# Reading a minibinder's interface with ribonuclease P protein component 1

The starting design is a 94-residue helical minibinder that lies against archaeal ribonuclease P protein component 1, mainly through its third and fourth helices.

Target sequence: MNLRKHELIGLSVVVSGATDPSLVGLLGVVTDETRNTITVETPKGEKRVAKHGASFTFDVQGGVRVAGDDLLFRPEDRIKKAR

Starting design: SALERLLERVTEEIVRRTAAEFGLSEENSEALREALRRAFREAEREFGGQIFRLLGAAAQAVAQALAERAGIELSDEQSRRTIKMIIAVYRELQ

The two are predicted to dock like this:
């Protein structure tokens, strides 16, 4: 499964790194995503986690670690060229 | 085991609610039930009793079954409702 092609909503996730150390190890399911955040439902409730400065491990293809900063931007689509 | 009995009850309720929301045929409801049973079995083998990993596996199974069997591609809003329903079912039945 290619994370850039698929929505993150419904994937189980672990916050594997964050500037706020209290977020490291947070486990839950992605319930929403914006450009800058991922919302994670955990046993203790909902958490909105900033993508910047974080890393996530998603339960797909045996565990895929992604830097949150790599989820902020997608490359310009292949049809649209930089000038 | 107690986890396996819980997951069976969760499966039945997810099927009931999904069938009601999307108007699933009996055939597609049975396919969904089988997909959920497989997903929970495989996720439990990998993750044991890490319930929120198991619930994520269930969400993926529902989305995949709806697309493959019923031709239903979930919108973002529908995906959010589906995962929230799955979590609610678990919390109601545990």
């Amino acid at each position: 499964m290619n994370l850039r092609k698929h929505e993150l909503i419904g994937l189980s996730v672990v916050v594997s790194g964050a500037t706020d150390p209290s977020l490291v190890g947070l486990l839950g399911v992605v319930t929403d995503e914006t450009r800058n955040t991922i919302t994670v439902e955990t046993p203790k409730g909902e958490k909105r986690v900033a993508k910047h400065g974080a890393s996530f491990t998603f339960d797909v293809q045996g565990g895929v670690r992604v830097a949150g900063d790599d989820l902020l931007f997608r490359p310009e689509d292949r049809i649209k060229k930089a000038r | 085991s107690a986890l396996e009995r819980l997951l069976e009850r969760v499966t039945e309720e997810i099927v009931r609610r999904t069938a009601a929301e999307f108007g699933l045929s009996e055939e597609n409801s049975e396919a969904l039930r089988e997909a959920l049973r497989r997903a929970f079995r495989e996720a439990e083998r990998e993750f044991g009793g890490q319930i929120f990993r198991l619930l994520g596996a269930a969400a993926q199974a529902v989305a995949q079954a709806l697309a493959e069997r019923a031709g239903i591609e979930l919108s973002d809003e529908q995906s959010r409702r589906t995962i929230k329903m799955i979590i609610a079912v678990y919390r109601e039945l545990q």

The binder's helix 3 crosses the target's strands around Gly10 to Ser12 and Leu27 to Val29. Helix 4 meets target Ile9, Val29 and Thr31, with the acidic Glu7, Asp32 and Glu41 alongside. All structures and binding effects here are computed predictions, not experimental findings.

Each candidate makes one substitution in the working design, the best binder so far.

## 1. Phe52Met

Binder Phe52, in helix 3, rests against target Gly28, Val29, Glu41, Thr42 and Pro43, while its backbone hydrogen-bonds to Ser12. What's the binding verdict on Phe52Met?

Prediction: Unfavorable, with much weaker binding. The binder can no longer be placed reliably. Flexible methionine probably cannot replace the ring's broad, flat surface.

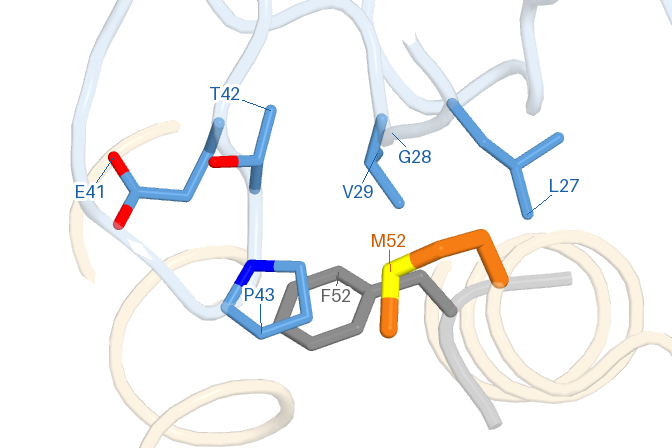
Phe52Met, with the old side chain gray, the new one orange, and target residues including Val29 and Pro43 blue. Throughout, dashed lines are the polar contacts of just the one model drawn; a bond that most other predictions lack is treated as absent in the text.

## 2. Phe47Asn

Binder Phe47, in helix 2, leans on target Asp59. With Phe47Asn, does the binder become less sticky?

Prediction: Yes, far less sticky. No dependable bound arrangement emerges, suggesting that a small polar residue lacks the bulk needed here.

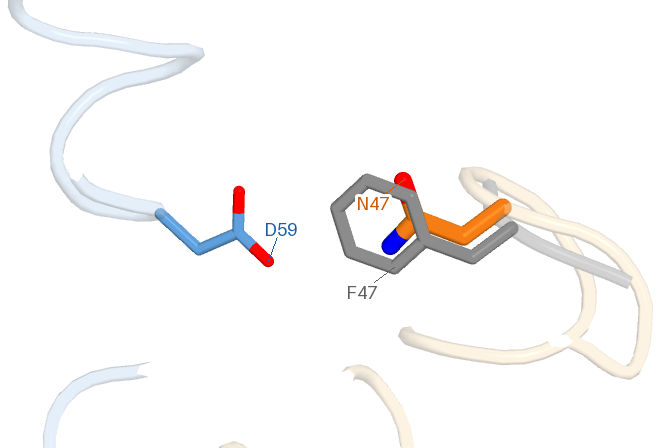
Phe47Asn laid onto the earlier pose, beside target Asp59.

## 3. Ala63Lys

Binder Ala63, in helix 3, makes no lasting target contact. How does affinity change with Ala63Lys?

Prediction: Affinity rises sharply. Lysine forms a salt bridge with target Glu7, probably helping by reaching a charge that alanine leaves unpaired. Lys63 joins the working design.

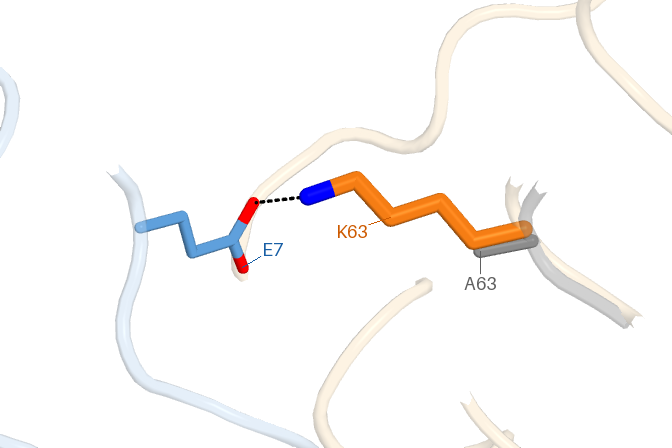
Ala63Lys beside target Glu7.

## 4. Phe47Thr

Binder Phe47 still lies against target Asp59. What's the verdict on Phe47Thr?

Prediction: Unfavorable, with much weaker binding. Threonine keeps no consistent contact, and binder Phe52 and Arg53 lose target Val29 and Leu27, respectively. Taken with the asparagine result, this suggests the ring braces neighboring interface residues.

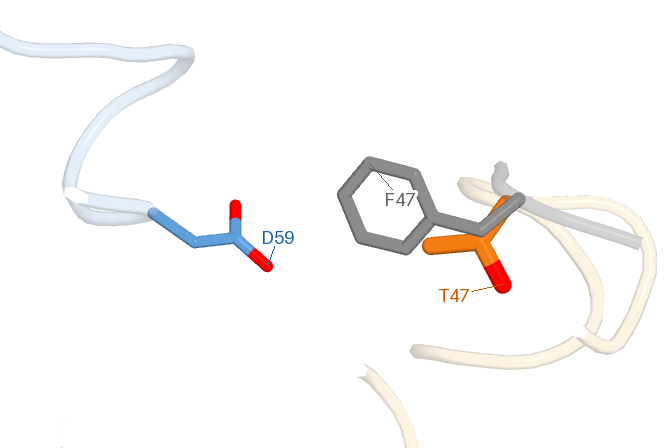
Phe47Thr beside target Asp59.

## 5. Arg91Val

Binder Arg91, in helix 4, forms a salt bridge with target Glu41 and hydrogen-bonds to the backbone of Thr42. Is the Arg91Val variant less sticky?

Prediction: Yes, far less sticky. Its placement becomes uncertain. Short, uncharged valine can supply neither interaction, which likely unmoors this end of the helix.

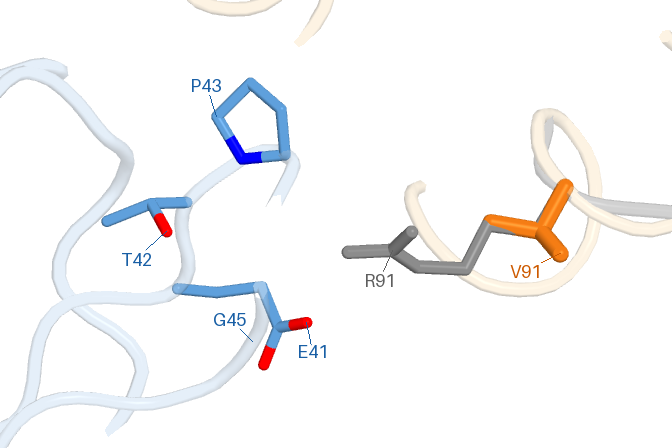
Arg91Val laid onto the earlier pose, near target Glu41 and Thr42.

## 6. Asp76His

Binder Asp76, in helix 4, pairs with target Arg74 but sits near the target's negatively charged Glu7 and Glu76. How does affinity change with Asp76His?

Prediction: Affinity rises. Histidine gives up the salt bridge, hydrogen-bonds to target Glu7 and touches Ile9 and Pro75. Relief of charge repulsion plausibly outweighs the loss. His76 joins Lys63 in the working design.

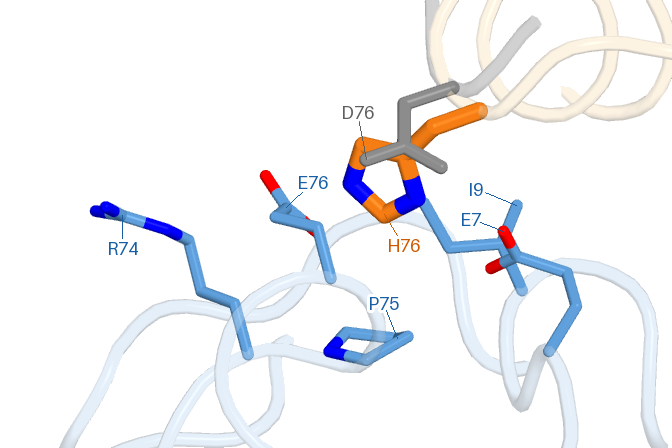
Asp76His among target Glu7, Ile9, Arg74, Pro75 and Glu76.

## 7. His76Leu

Binder His76 now contacts target Glu7, Ile9 and Pro75. What's the verdict on His76Leu?

Prediction: Indifferent, with no real change. Leucine touches target Glu7 and Pro75 without the hydrogen bond, while binder Lys63 and Ser79 pick up polar interactions with Glu7. Histidine's own bond appears dispensable, though His76 stays.

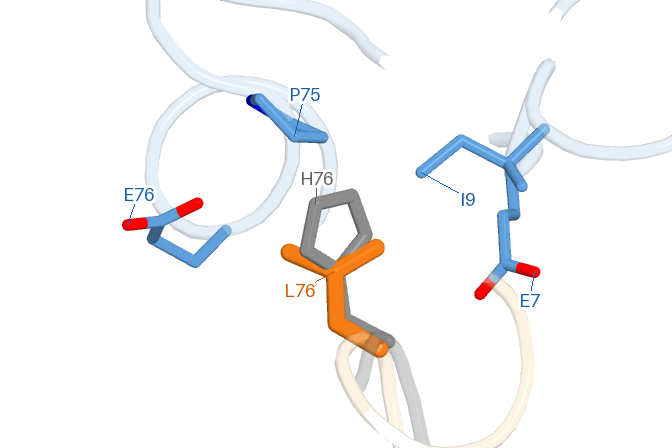
His76Leu near target Glu7, Ile9 and Pro75.

## 8. His76Gln

Binder His76 hydrogen-bonds to target Glu7. Does His76Gln make the binder less sticky?

Prediction: No, about equally sticky. Glutamine rests on target Ile9, and binder Lys63 and Ser79 again engage Glu7. This supports removal of the negative charge as the source of the earlier gain.

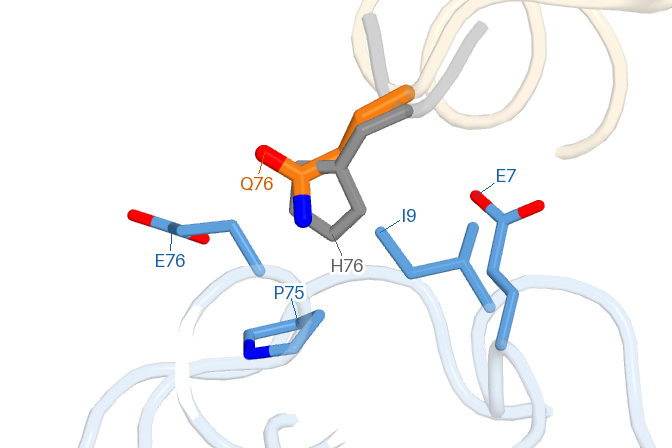
His76Gln near target Glu7, Ile9 and Pro75.

## 9. Ile83Tyr

Binder Ile83, in helix 4, nestles against target Gly10, Val29 and Thr31. How does affinity change with Ile83Tyr?

Prediction: Affinity falls steeply. Tyrosine trades target Gly10 for Ile9, and binder Phe52 loses its hydrogen bond and part of its packing. The large ring may wedge the surfaces apart.

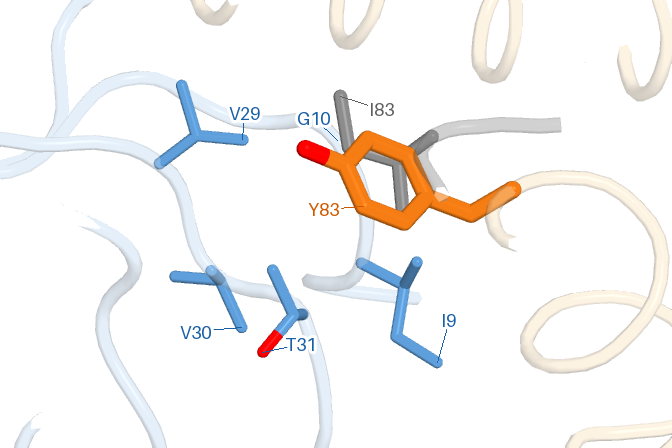
Ile83Tyr near target Ile9, Gly10, Val29 and Thr31.

## 10. Lys84Thr

Binder Lys84, in helix 4, only grazes target Thr31 and Glu46. What's the verdict on Lys84Thr?

Prediction: Indifferent, with similar binding. Threonine makes no persistent contact, so the position seems peripheral. Lys84 stays.

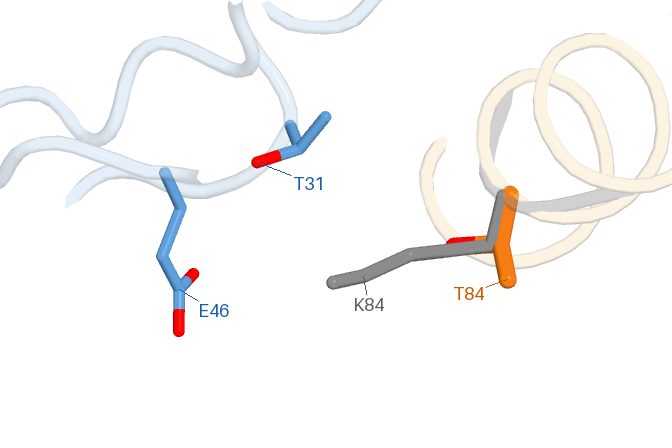
Lys84Thr near target Thr31 and Glu46.

## 11. Ile83Ala

Binder Ile83 covers target Gly10, Val29 and Thr31. With Ile83Ala, does the binder become less sticky?

Prediction: No, about equally sticky. Alanine only brushes this patch, but binder Arg80 and Lys84 settle onto target Ile9 and Thr31, and binder Gly56 gains a backbone hydrogen bond to target Ser12. These contacts may compensate. Ile83 stays.

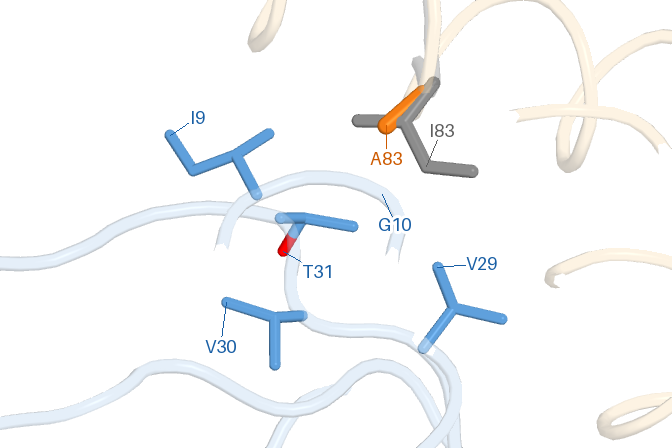
Ile83Ala near target Ile9, Gly10, Val30 and Thr31.

## 12. Arg80Leu

Binder Arg80, in helix 4, lies against target Asp32 in a salt bridge. How does affinity change with Arg80Leu?

Prediction: Affinity falls sharply. Leucine touches target Ile9 instead, a hydrophobic contact that apparently cannot repay the lost charge pair.

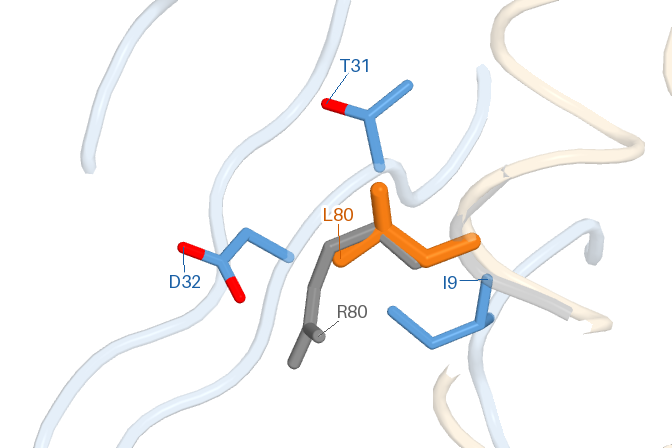
Arg80Leu near target Ile9, Thr31 and Asp32.

## 13. Ile83Met

Binder Ile83 presents a compact, branched side chain to target Gly10, Val29 and Thr31. What's the verdict on Ile83Met?

Prediction: Unfavorable, with weaker binding. Methionine shifts from target Gly10 to Ile9, binder Ala59 also leaves Gly10, and binder Phe52 loses its hydrogen bond. Even a hydrophobic side chain seems to disturb helix 3 if it is too long.

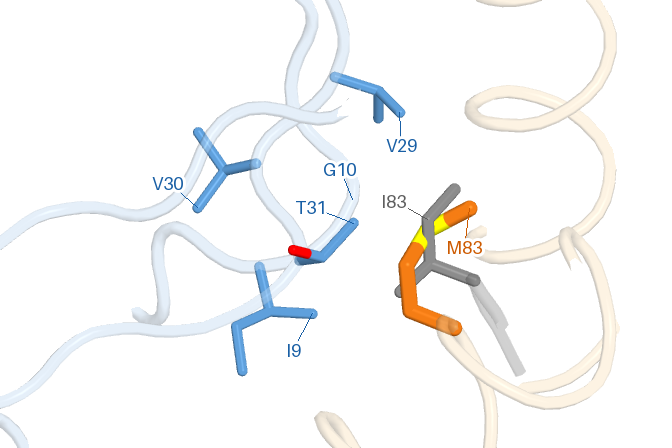
Ile83Met near target Ile9, Gly10, Val29 and Thr31.

## 14. His76Lys

Binder His76 sits against target Glu7, Ile9 and Pro75. Is the His76Lys variant less sticky?

Prediction: No, about equally sticky. Lysine touches target Ile9 and hydrogen-bonds to the backbone of Glu33. With aspartate already gone, positive charge seems to add little, and His76 stays.

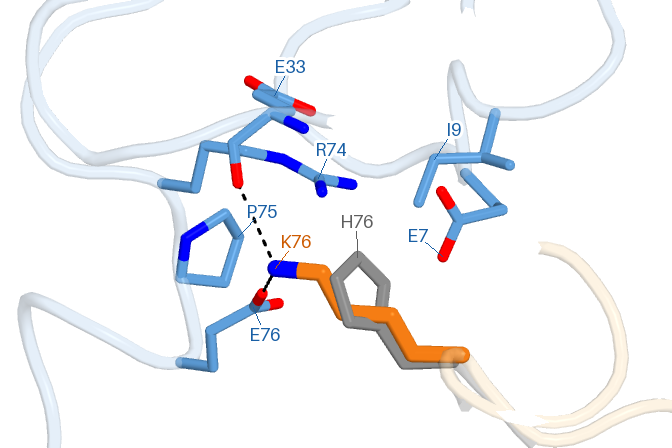
His76Lys near target Glu7, Ile9 and Glu33.

## 15. Ile83Gln

Binder Ile83 offers target Gly10, Val29 and Thr31 a nonpolar surface. How does affinity change with Ile83Gln?

Prediction: Affinity falls steeply. Glutamine also trades target Gly10 for Ile9, while binder Phe52 and Gln60 lose their hydrogen bonds. Extra length probably hurts again, perhaps compounded by burying a polar amide.

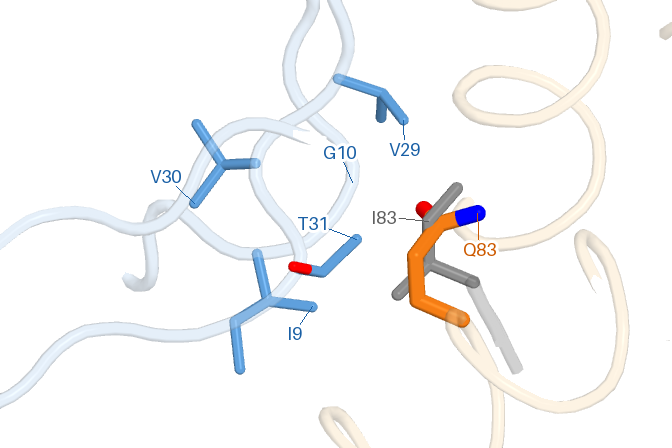
Ile83Gln near target Ile9, Gly10, Val29 and Thr31.

## 16. Arg53Val

Binder Arg53, in helix 3, lies along target Leu27 and forms a salt bridge with Asp59. What's the verdict on Arg53Val?

Prediction: Unfavorable, with much weaker binding. Valine still touches target Leu27, pointing to the missing salt bridge as the likely cause, although binder Phe52 also loses target Val29.

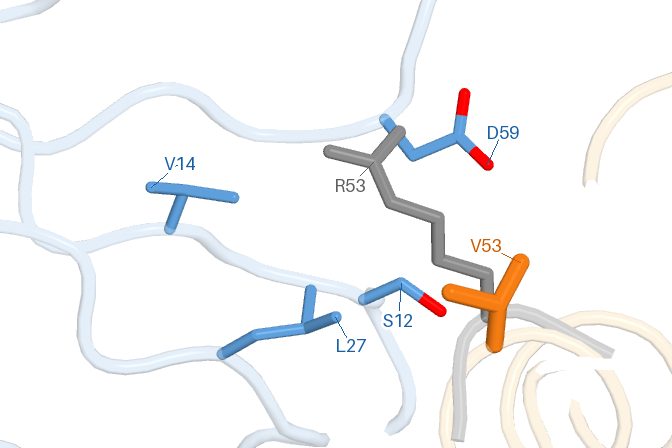
Arg53Val near target Leu27 and Asp59.

## 17. Ser79His

Binder Ser79, in helix 4, tucks against target Glu7 and Ile9. Does Ser79His make the binder less sticky?

Prediction: Yes, far less sticky. Histidine hydrogen-bonds to target Glu7, but binder Ala59 and Gln60 lose their hold on the target's Gly10 and Leu11. The added bulk probably costs more than the new bond earns.

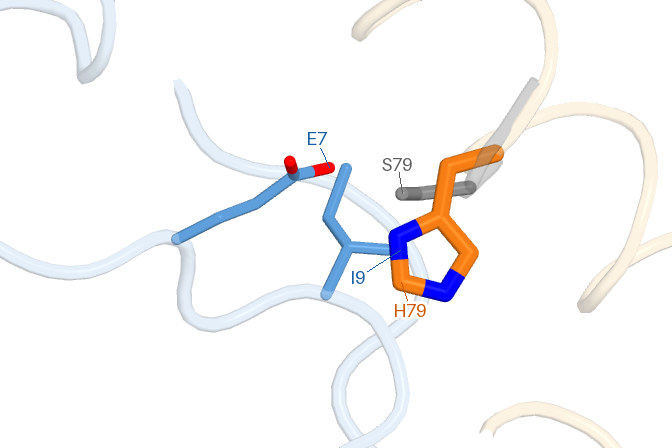
Ser79His beside target Glu7 and Ile9.

## 18. Gln50Tyr

Binder Gln50, in a loop, just skims target Leu27. How does affinity change with Gln50Tyr?

Prediction: Affinity falls. Tyrosine lies against target Leu27 and hydrogen-bonds to its backbone, while binder Phe52 loses target Val29. These contacts do not clearly explain the decline.

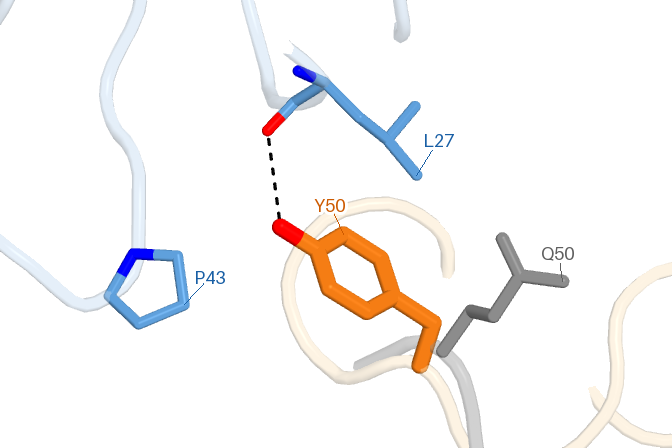
Gln50Tyr near target Leu27 and Pro43.

## 19. Gly56Leu

Binder Gly56, in helix 3, lightly contacts target Gly10, Ser12 and Val29. What's the verdict on Gly56Leu?

Prediction: Unfavorable, with much weaker binding. No convincing complex emerges. The helix probably passes too close to the target's strands to accommodate leucine.

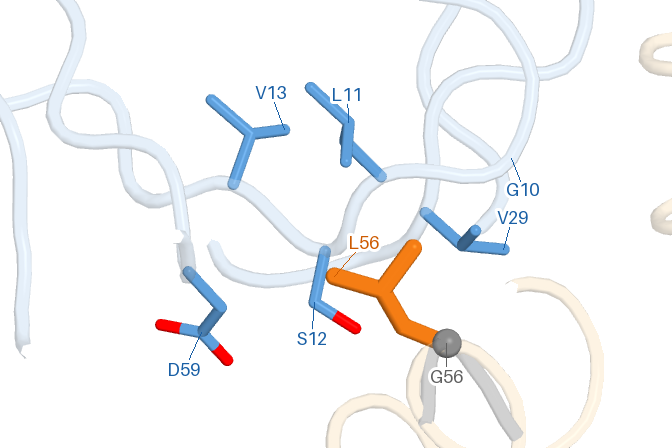
Gly56Leu laid onto the earlier pose, near target Gly10, Ser12 and Val29.

## What this target wants

The best design carries Ala63Lys and Asp76His and is predicted to bind far better than the start, with a confidently modelled interface.

Final design: SALERLLERVTEEIVRRTAAEFGLSEENSEALREALRRAFREAEREFGGQIFRLLGAAAQAVKQALAERAGIELSHEQSRRTIKMIIAVYRELQ

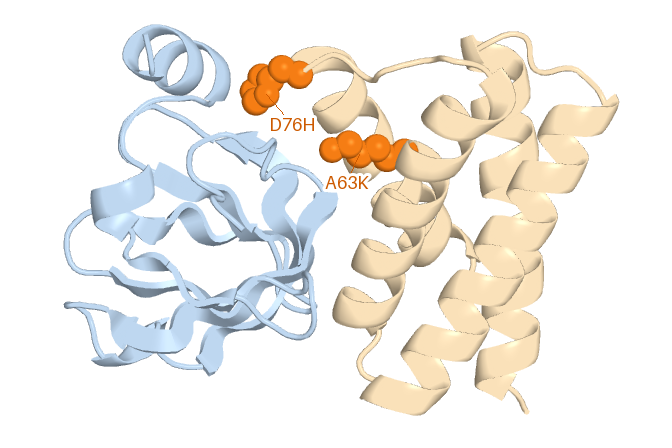
The final complex, with the target pale blue, the binder pale orange, and the substituted Lys63 and His76 as orange spheres.

The predictions favor a binder with aromatic Phe52 on the target's Val29 and Pro43 patch, apparently supported by binder Phe47. Around it, they favor long, positive side chains: binder Arg53, Arg80 and Arg91 pair with target Asp59, Asp32 and Glu41, respectively, and each hydrophobic replacement tried is costly.

Near target Glu7, they favor binder Lys63, although its salt bridge is not steady in the final model. At binder position 76, histidine, leucine, glutamine and lysine serve about equally, so the likely lesson is to avoid negative charge.

Where the surfaces meet closely, the predictions favor keeping the binder compact, with glycine at 56, serine at 79, and isoleucine or alanine at 83. Longer or bulkier side chains are best avoided there, even when they offer a new contact.